Interviewer: The target is a SUKH-3 domain containing protein from Streptomycetaceae: MKSPPPQEKLDEWLRANGWYPGRENADEAGRLIAIRVNNSKDQGFPLRPWDEVFRFVSSFVGLEFPVPLAPERKFRADPTFGYDGDAELIVELAENLGQRLFPVGWETSENGIVLLDETGRYFYLHHTGAYFLGKNESQALSSLMTGDQEDAEDYYA

The starting design is a 75-residue minibinder: DELRERVEAEAARLLESGGDLSDEQFDKAVDLIMSVKRAKGEGYIDFYARYVASIVGLPKEDAERLVERAREAAR

How does it sit?

Designer: Mainly along its third helix. Binder Y44, F47 and Y51 cover a largely hydrophobic patch formed by target I33, V37, P49, W50 and F54. Around it, binder R4, E8, K40, R50 and R71 form salt bridges. Every structure and change in binding here is computed rather than measured.

Interviewer: Each mutant is compared with the baseline, the best design so far. What's the predicted effect of D to P at binder position 46?

Designer: Positive. The aspartate sits near target D27, negative against negative, whereas proline rests against target A26 and D27. Relieving that repulsion probably helps, and proline can fit near the start of a helix. This mutant becomes the baseline.

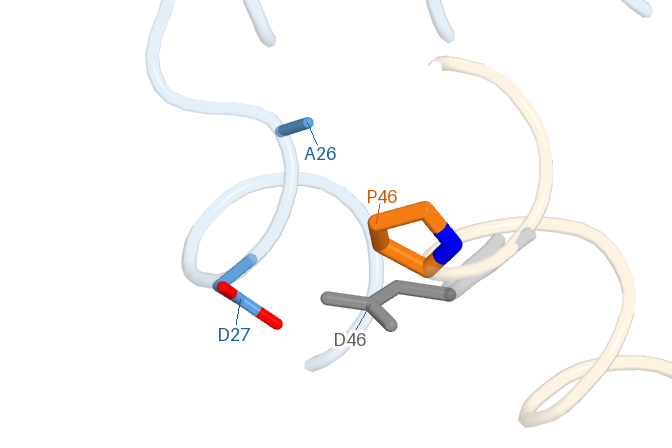
D to P at position 46, with the old side chain gray, the new one orange, and target residues A26 and D27 blue. Throughout, dashed lines are the polar contacts of just the one model drawn; the discussion ignores those that don't recur across predictions.

Interviewer: Does G to F at position 43 leave affinity intact?

Designer: Yes, predicted affinity is about the same. Glycine only grazes target A26 and F54, while phenylalanine lies against both, plus target E24 and S58. Binder R50 also gains a hydrogen bond to the backbone of target D27. The extra contact brings no clear benefit, so glycine stays.

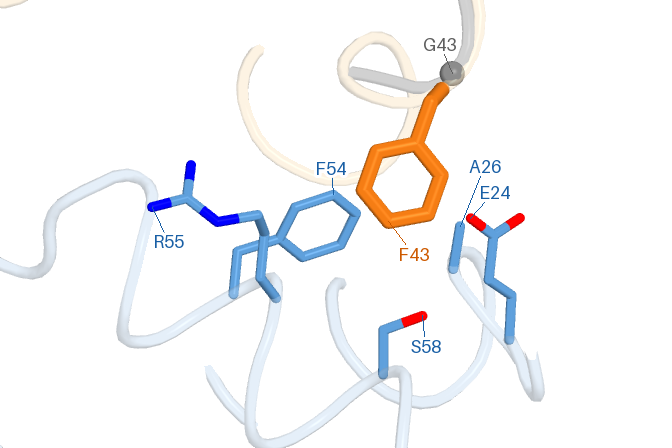
G to F at position 43, with target E24, A26, F54 and S58.

Interviewer: How's binding affected by K to Y at position 37?

Designer: It isn't, really, in the prediction. Neither side chain at this second-helix position keeps contact with the target, which may explain the indifference. Lysine stays.

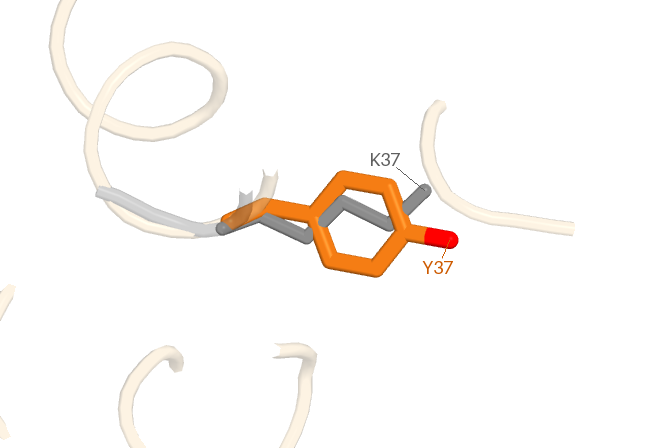
K to Y at position 37, with no target residue close enough to draw.

Interviewer: Does Y to R at position 44 bring stronger binding than the baseline's?

Designer: No, predicted binding weakens sharply. Tyrosine lies against target D51 and F54 and hydrogen-bonds to target R55. The arginine mutant cannot be placed reliably. It plausibly loses the ring's packing and brings positive charge too near R55. Tyrosine stays.

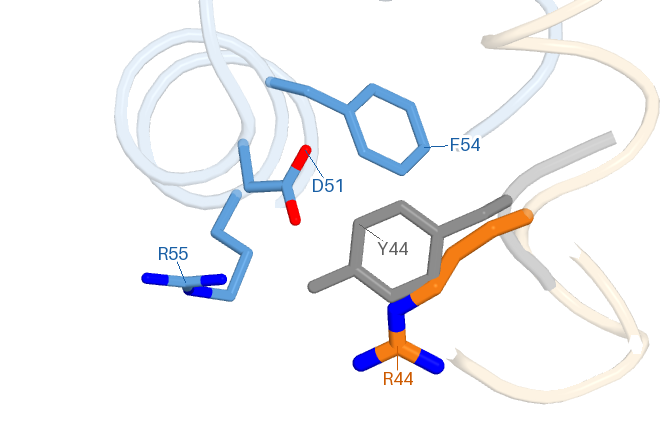
Y to R at position 44, overlaid on the baseline pose, with target D51, F54 and R55.

Interviewer: What's the effect of E to T at position 8?

Designer: Strongly negative, as modelled. This first-helix glutamate forms a salt bridge with target R48, and with threonine no dependable binding arrangement emerges. A short, neutral side chain presumably cannot replace that charge pairing, so glutamate stays.

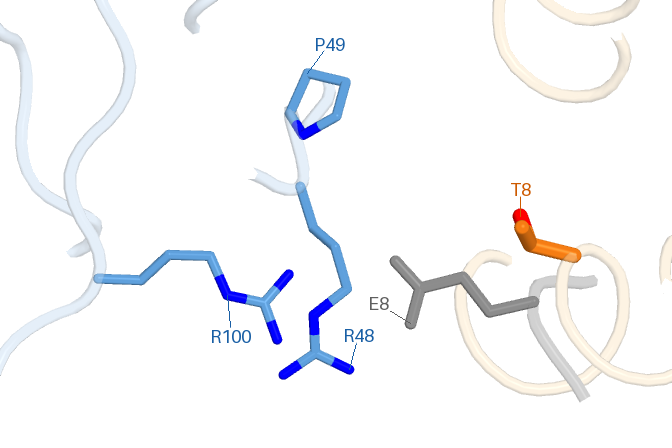
E to T at position 8, overlaid on the baseline pose, with target R48, P49 and R100.

Interviewer: Does I to S at position 55 preserve affinity?

Designer: No, computed affinity drops steeply. Isoleucine makes a backbone hydrogen bond to target K41, and the mutant's placement is uncertain. Serine has the same backbone, so that contact doesn't explain the loss. Perhaps isoleucine's bulk steadies the end of the third helix. It is retained.

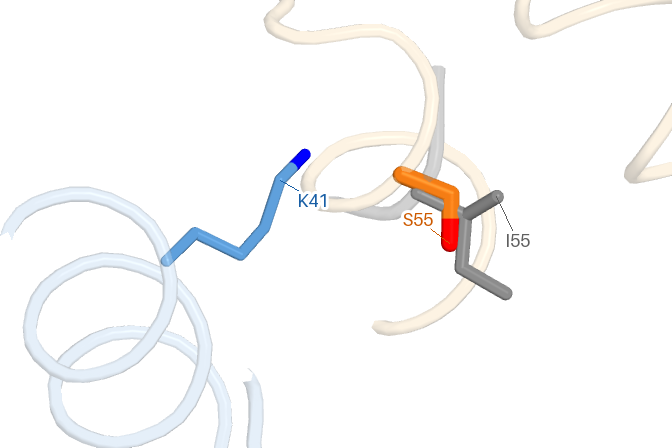
I to S at position 55, overlaid on the baseline pose, with target K41.

Interviewer: How's binding affected by F to H at position 47?

Designer: Very negatively, in the prediction. Phenylalanine nestles among target I33, P49, W50 and F54, while histidine yields no convincing complex. Its smaller, polar ring probably suits those hydrophobic neighbors poorly. The mutation is dropped.

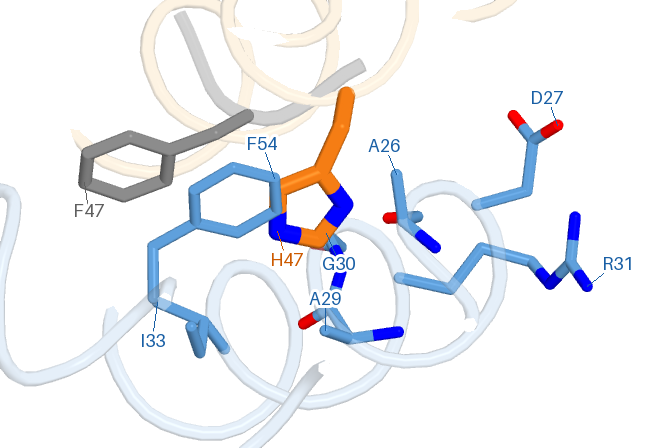
F to H at position 47, overlaid on the baseline pose, with target G30, I33 and F54.

Interviewer: Does G to M at position 57 strengthen binding?

Designer: No, modelled binding is much weaker. This loop glycine brushes target K41, and methionine finds no lasting contact. Binder R4 loses its salt bridge to target E118 and binder Y51 leaves target V37, although binder R50 also escapes the like charge of target R31. Glycine may allow a loop shape that seats the binder, and it stays.

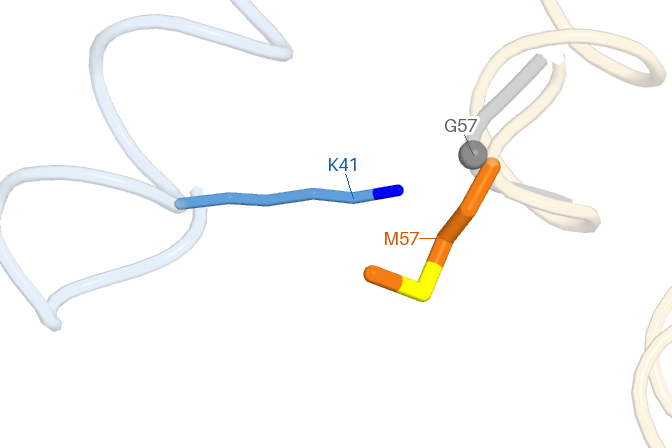
G to M at position 57, with target K41.

Interviewer: What's the expected effect of L to A at position 15?

Designer: Positive. Neither residue at this first-helix position steadily touches the target, though binder R50 gains a hydrogen bond to the backbone of target D27. That bond also appears with the mutation at position 43, without benefit, so the contacts leave the gain unexplained. The new baseline carries A15 and P46.

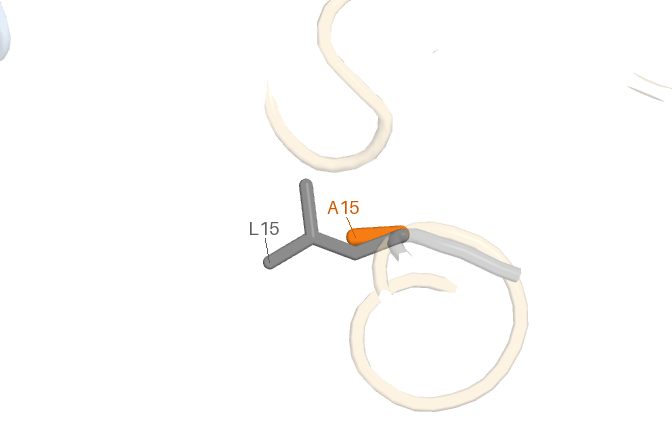
L to A at position 15, with no target residue close enough to draw.

Interviewer: Does P to R at position 46 leave affinity intact?

Designer: No, predicted affinity falls a long way. Proline rests against target A26, while the arginine mutant has no trustworthy placement. Offering target D27 an opposite charge is apparently not enough, and proline's compact, rigid shape may matter in itself. Proline stays.

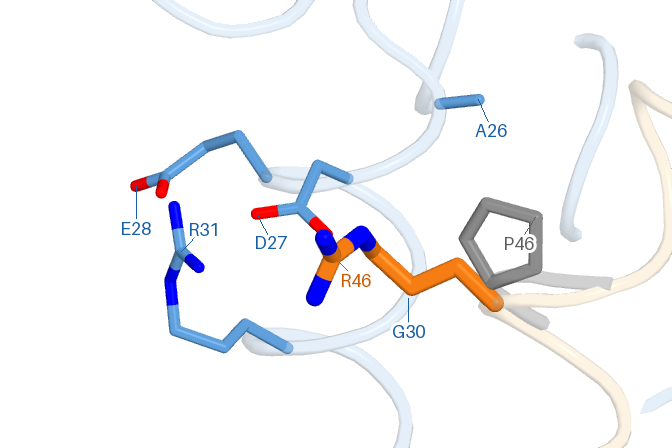
P to R at position 46, overlaid on the baseline pose, with target A26, D27 and R31.

Interviewer: How's binding affected by Y to F at position 44?

Designer: Hardly at all, as computed. Phenylalanine loses the hydrogen bond to target R55 but still lies against target D51 and F54. Taken with the arginine mutant here, this suggests the ring matters more than the hydroxyl. The baseline keeps tyrosine.

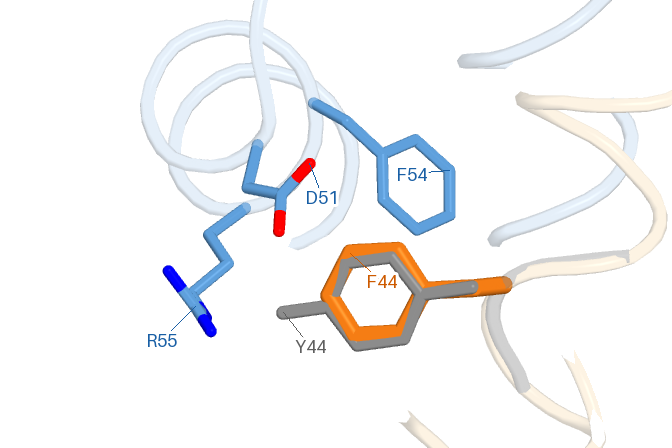
Y to F at position 44, with target D51, F54 and R55.

Interviewer: Does F to M at position 47 give stronger binding?

Designer: No, far weaker binding is predicted. With methionine replacing the ring that meets target I33, P49, W50 and F54, the complex becomes uncertain. Hydrophobicity alone seems insufficient, perhaps because a flexible chain cannot fill the space as a flat ring does. Phenylalanine stays.

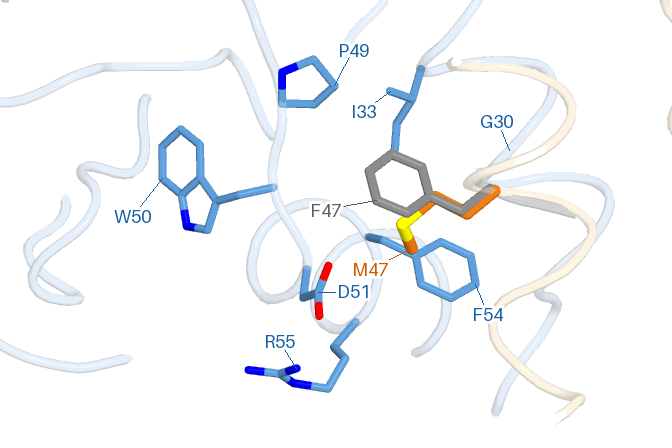
F to M at position 47, overlaid on the baseline pose, with target I33, P49, W50 and F54.

Interviewer: What's the effect of R to F at position 50?

Designer: Neutral, as modelled. Both residues lie against target G30 and R31. Phenylalanine gives up the salt bridge and hydrogen bond to target D27 but removes a like charge beside R31. Binder E64 now pairs with R31 and binder S54 bonds to the backbone of target A34, while binder E8 loses its bridge to target R100. These changes may cancel out. Arginine stays.

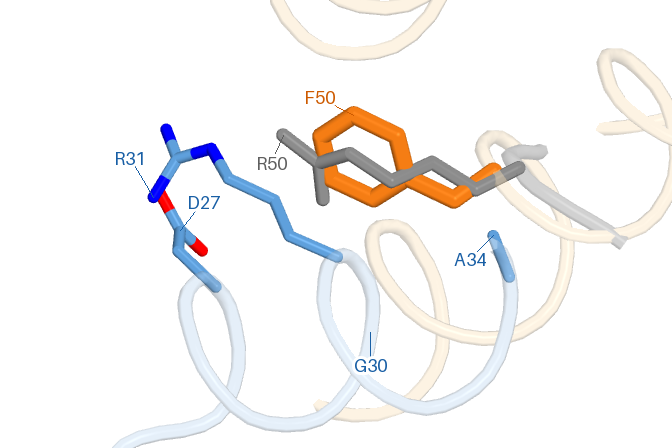
R to F at position 50, with target D27, G30, R31 and A34.

Interviewer: Does F to R at position 47 preserve affinity?

Designer: No, expected affinity drops heavily. Phenylalanine fits the patch around target I33 and F54, whereas arginine gives no reliable fit. Burying a charge there is likely costly, and the baseline stands.

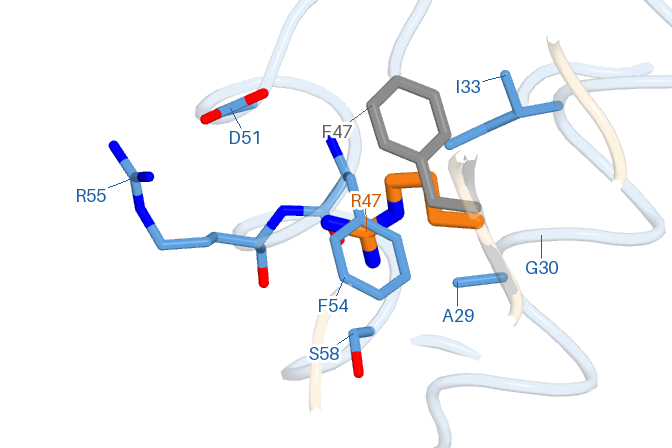
F to R at position 47, overlaid on the baseline pose, with target I33, D51 and F54.

Interviewer: How's binding affected by F to Q at position 47?

Designer: Negatively, by a wide predicted margin. Where this mutant would sit is unclear. Glutamine is neutral, but its polar amide is probably a poor substitute for a ring against target W50 and F54. Phenylalanine remains.

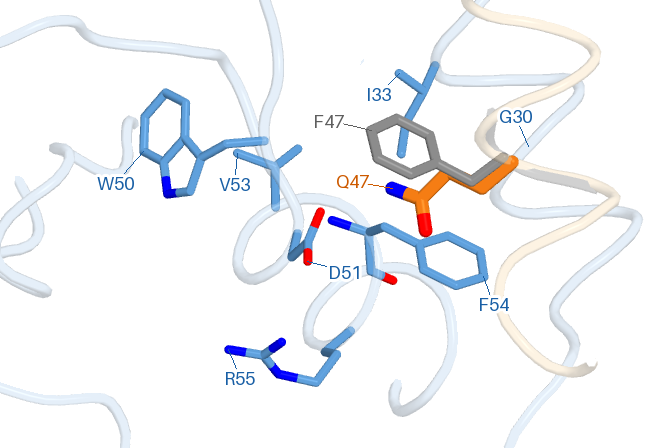
F to Q at position 47, overlaid on the baseline pose, with target I33, W50 and F54.

Interviewer: Does S to H at position 54 bring stronger binding?

Designer: No, computed binding weakens greatly. Serine tucks against target V37, hydrogen-bonds to target N38 and makes a backbone hydrogen bond to target K41. Histidine leaves the docking in doubt, possibly because it is too bulky for so close an approach. Serine stays.

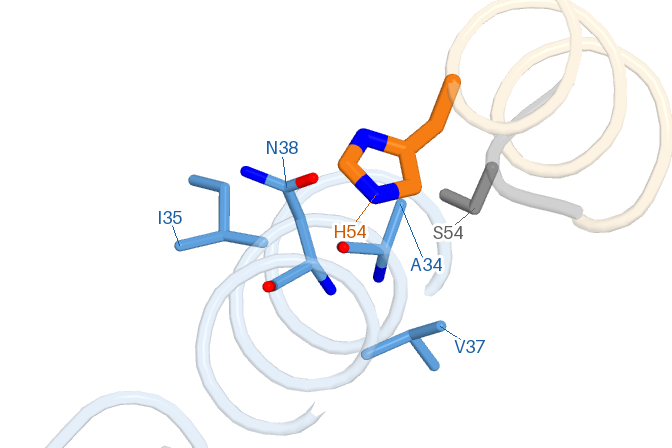
S to H at position 54, with target A34, V37 and N38.

Interviewer: What's the predicted effect of R to H at position 50?

Designer: Neutral. Histidine still touches target G30 and R31, shedding both the bonds to target D27 and the repulsion with R31. Binder E64 gains a salt bridge to R31 as binder E8 loses one to target R100. It looks like another even trade, and arginine stays.

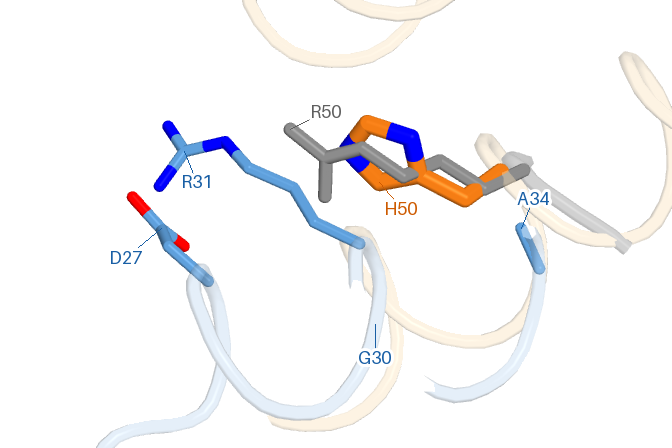
R to H at position 50, with target D27, G30, R31 and A34.

Interviewer: Does R to L at position 50 leave affinity intact?

Designer: Yes, modelled affinity holds. Leucine rests against target G30 and R31 without arginine's attraction to target D27 or repulsion from R31. That packing, shared by every residue tried here, appears sufficient. The baseline is unchanged.

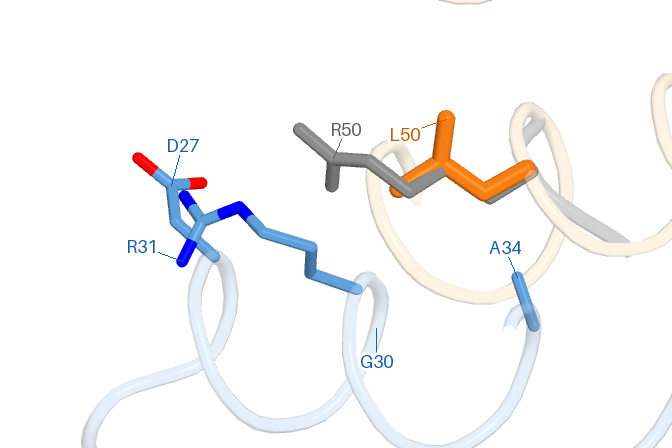
R to L at position 50, with target D27, G30, R31 and A34.

Interviewer: Which design comes out best overall?

Designer: The one carrying D to P at position 46 and L to A at position 15. It is predicted to bind far better than the start, with a confidently modelled interface. Its sequence is: DELRERVEAEAARLAESGGDLSDEQFDKAVDLIMSVKRAKGEGYIPFYARYVASIVGLPKEDAERLVERAREAAR

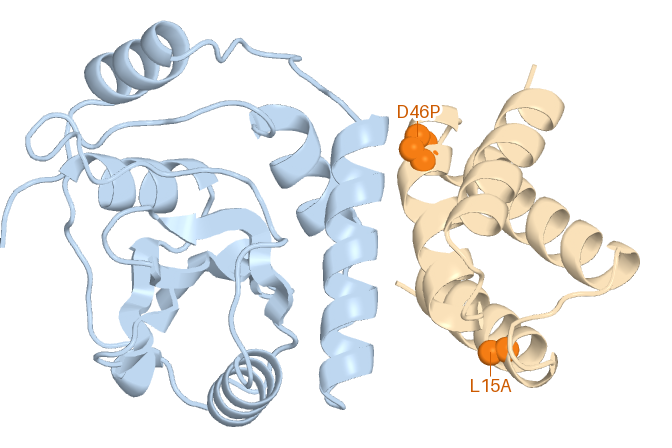
The final complex, with the target pale blue, the binder pale orange, and binder A15 and P46 as orange spheres.

Interviewer: What does this target want from a binder?

Designer: The predictions favor an aromatic center on the binder's third helix: phenylalanine at 47 against target I33, P49, W50 and F54, and tyrosine or phenylalanine at 44. Around it, they favor compact proline at 46, small serine at 54 beside target V37 and N38, and glutamate at 8 facing target R48. Binder I55, G57 and A15 are also preferred, perhaps for how they shape the binder.

Binder position 50 accepts varied side chains that reach target G30 and R31, while added rings at binder 37 or 43 bring no expected gain. The predictions argue against polar or flexible replacements at 47, arginine at 44, aspartate or arginine at 46, and extra bulk at 54.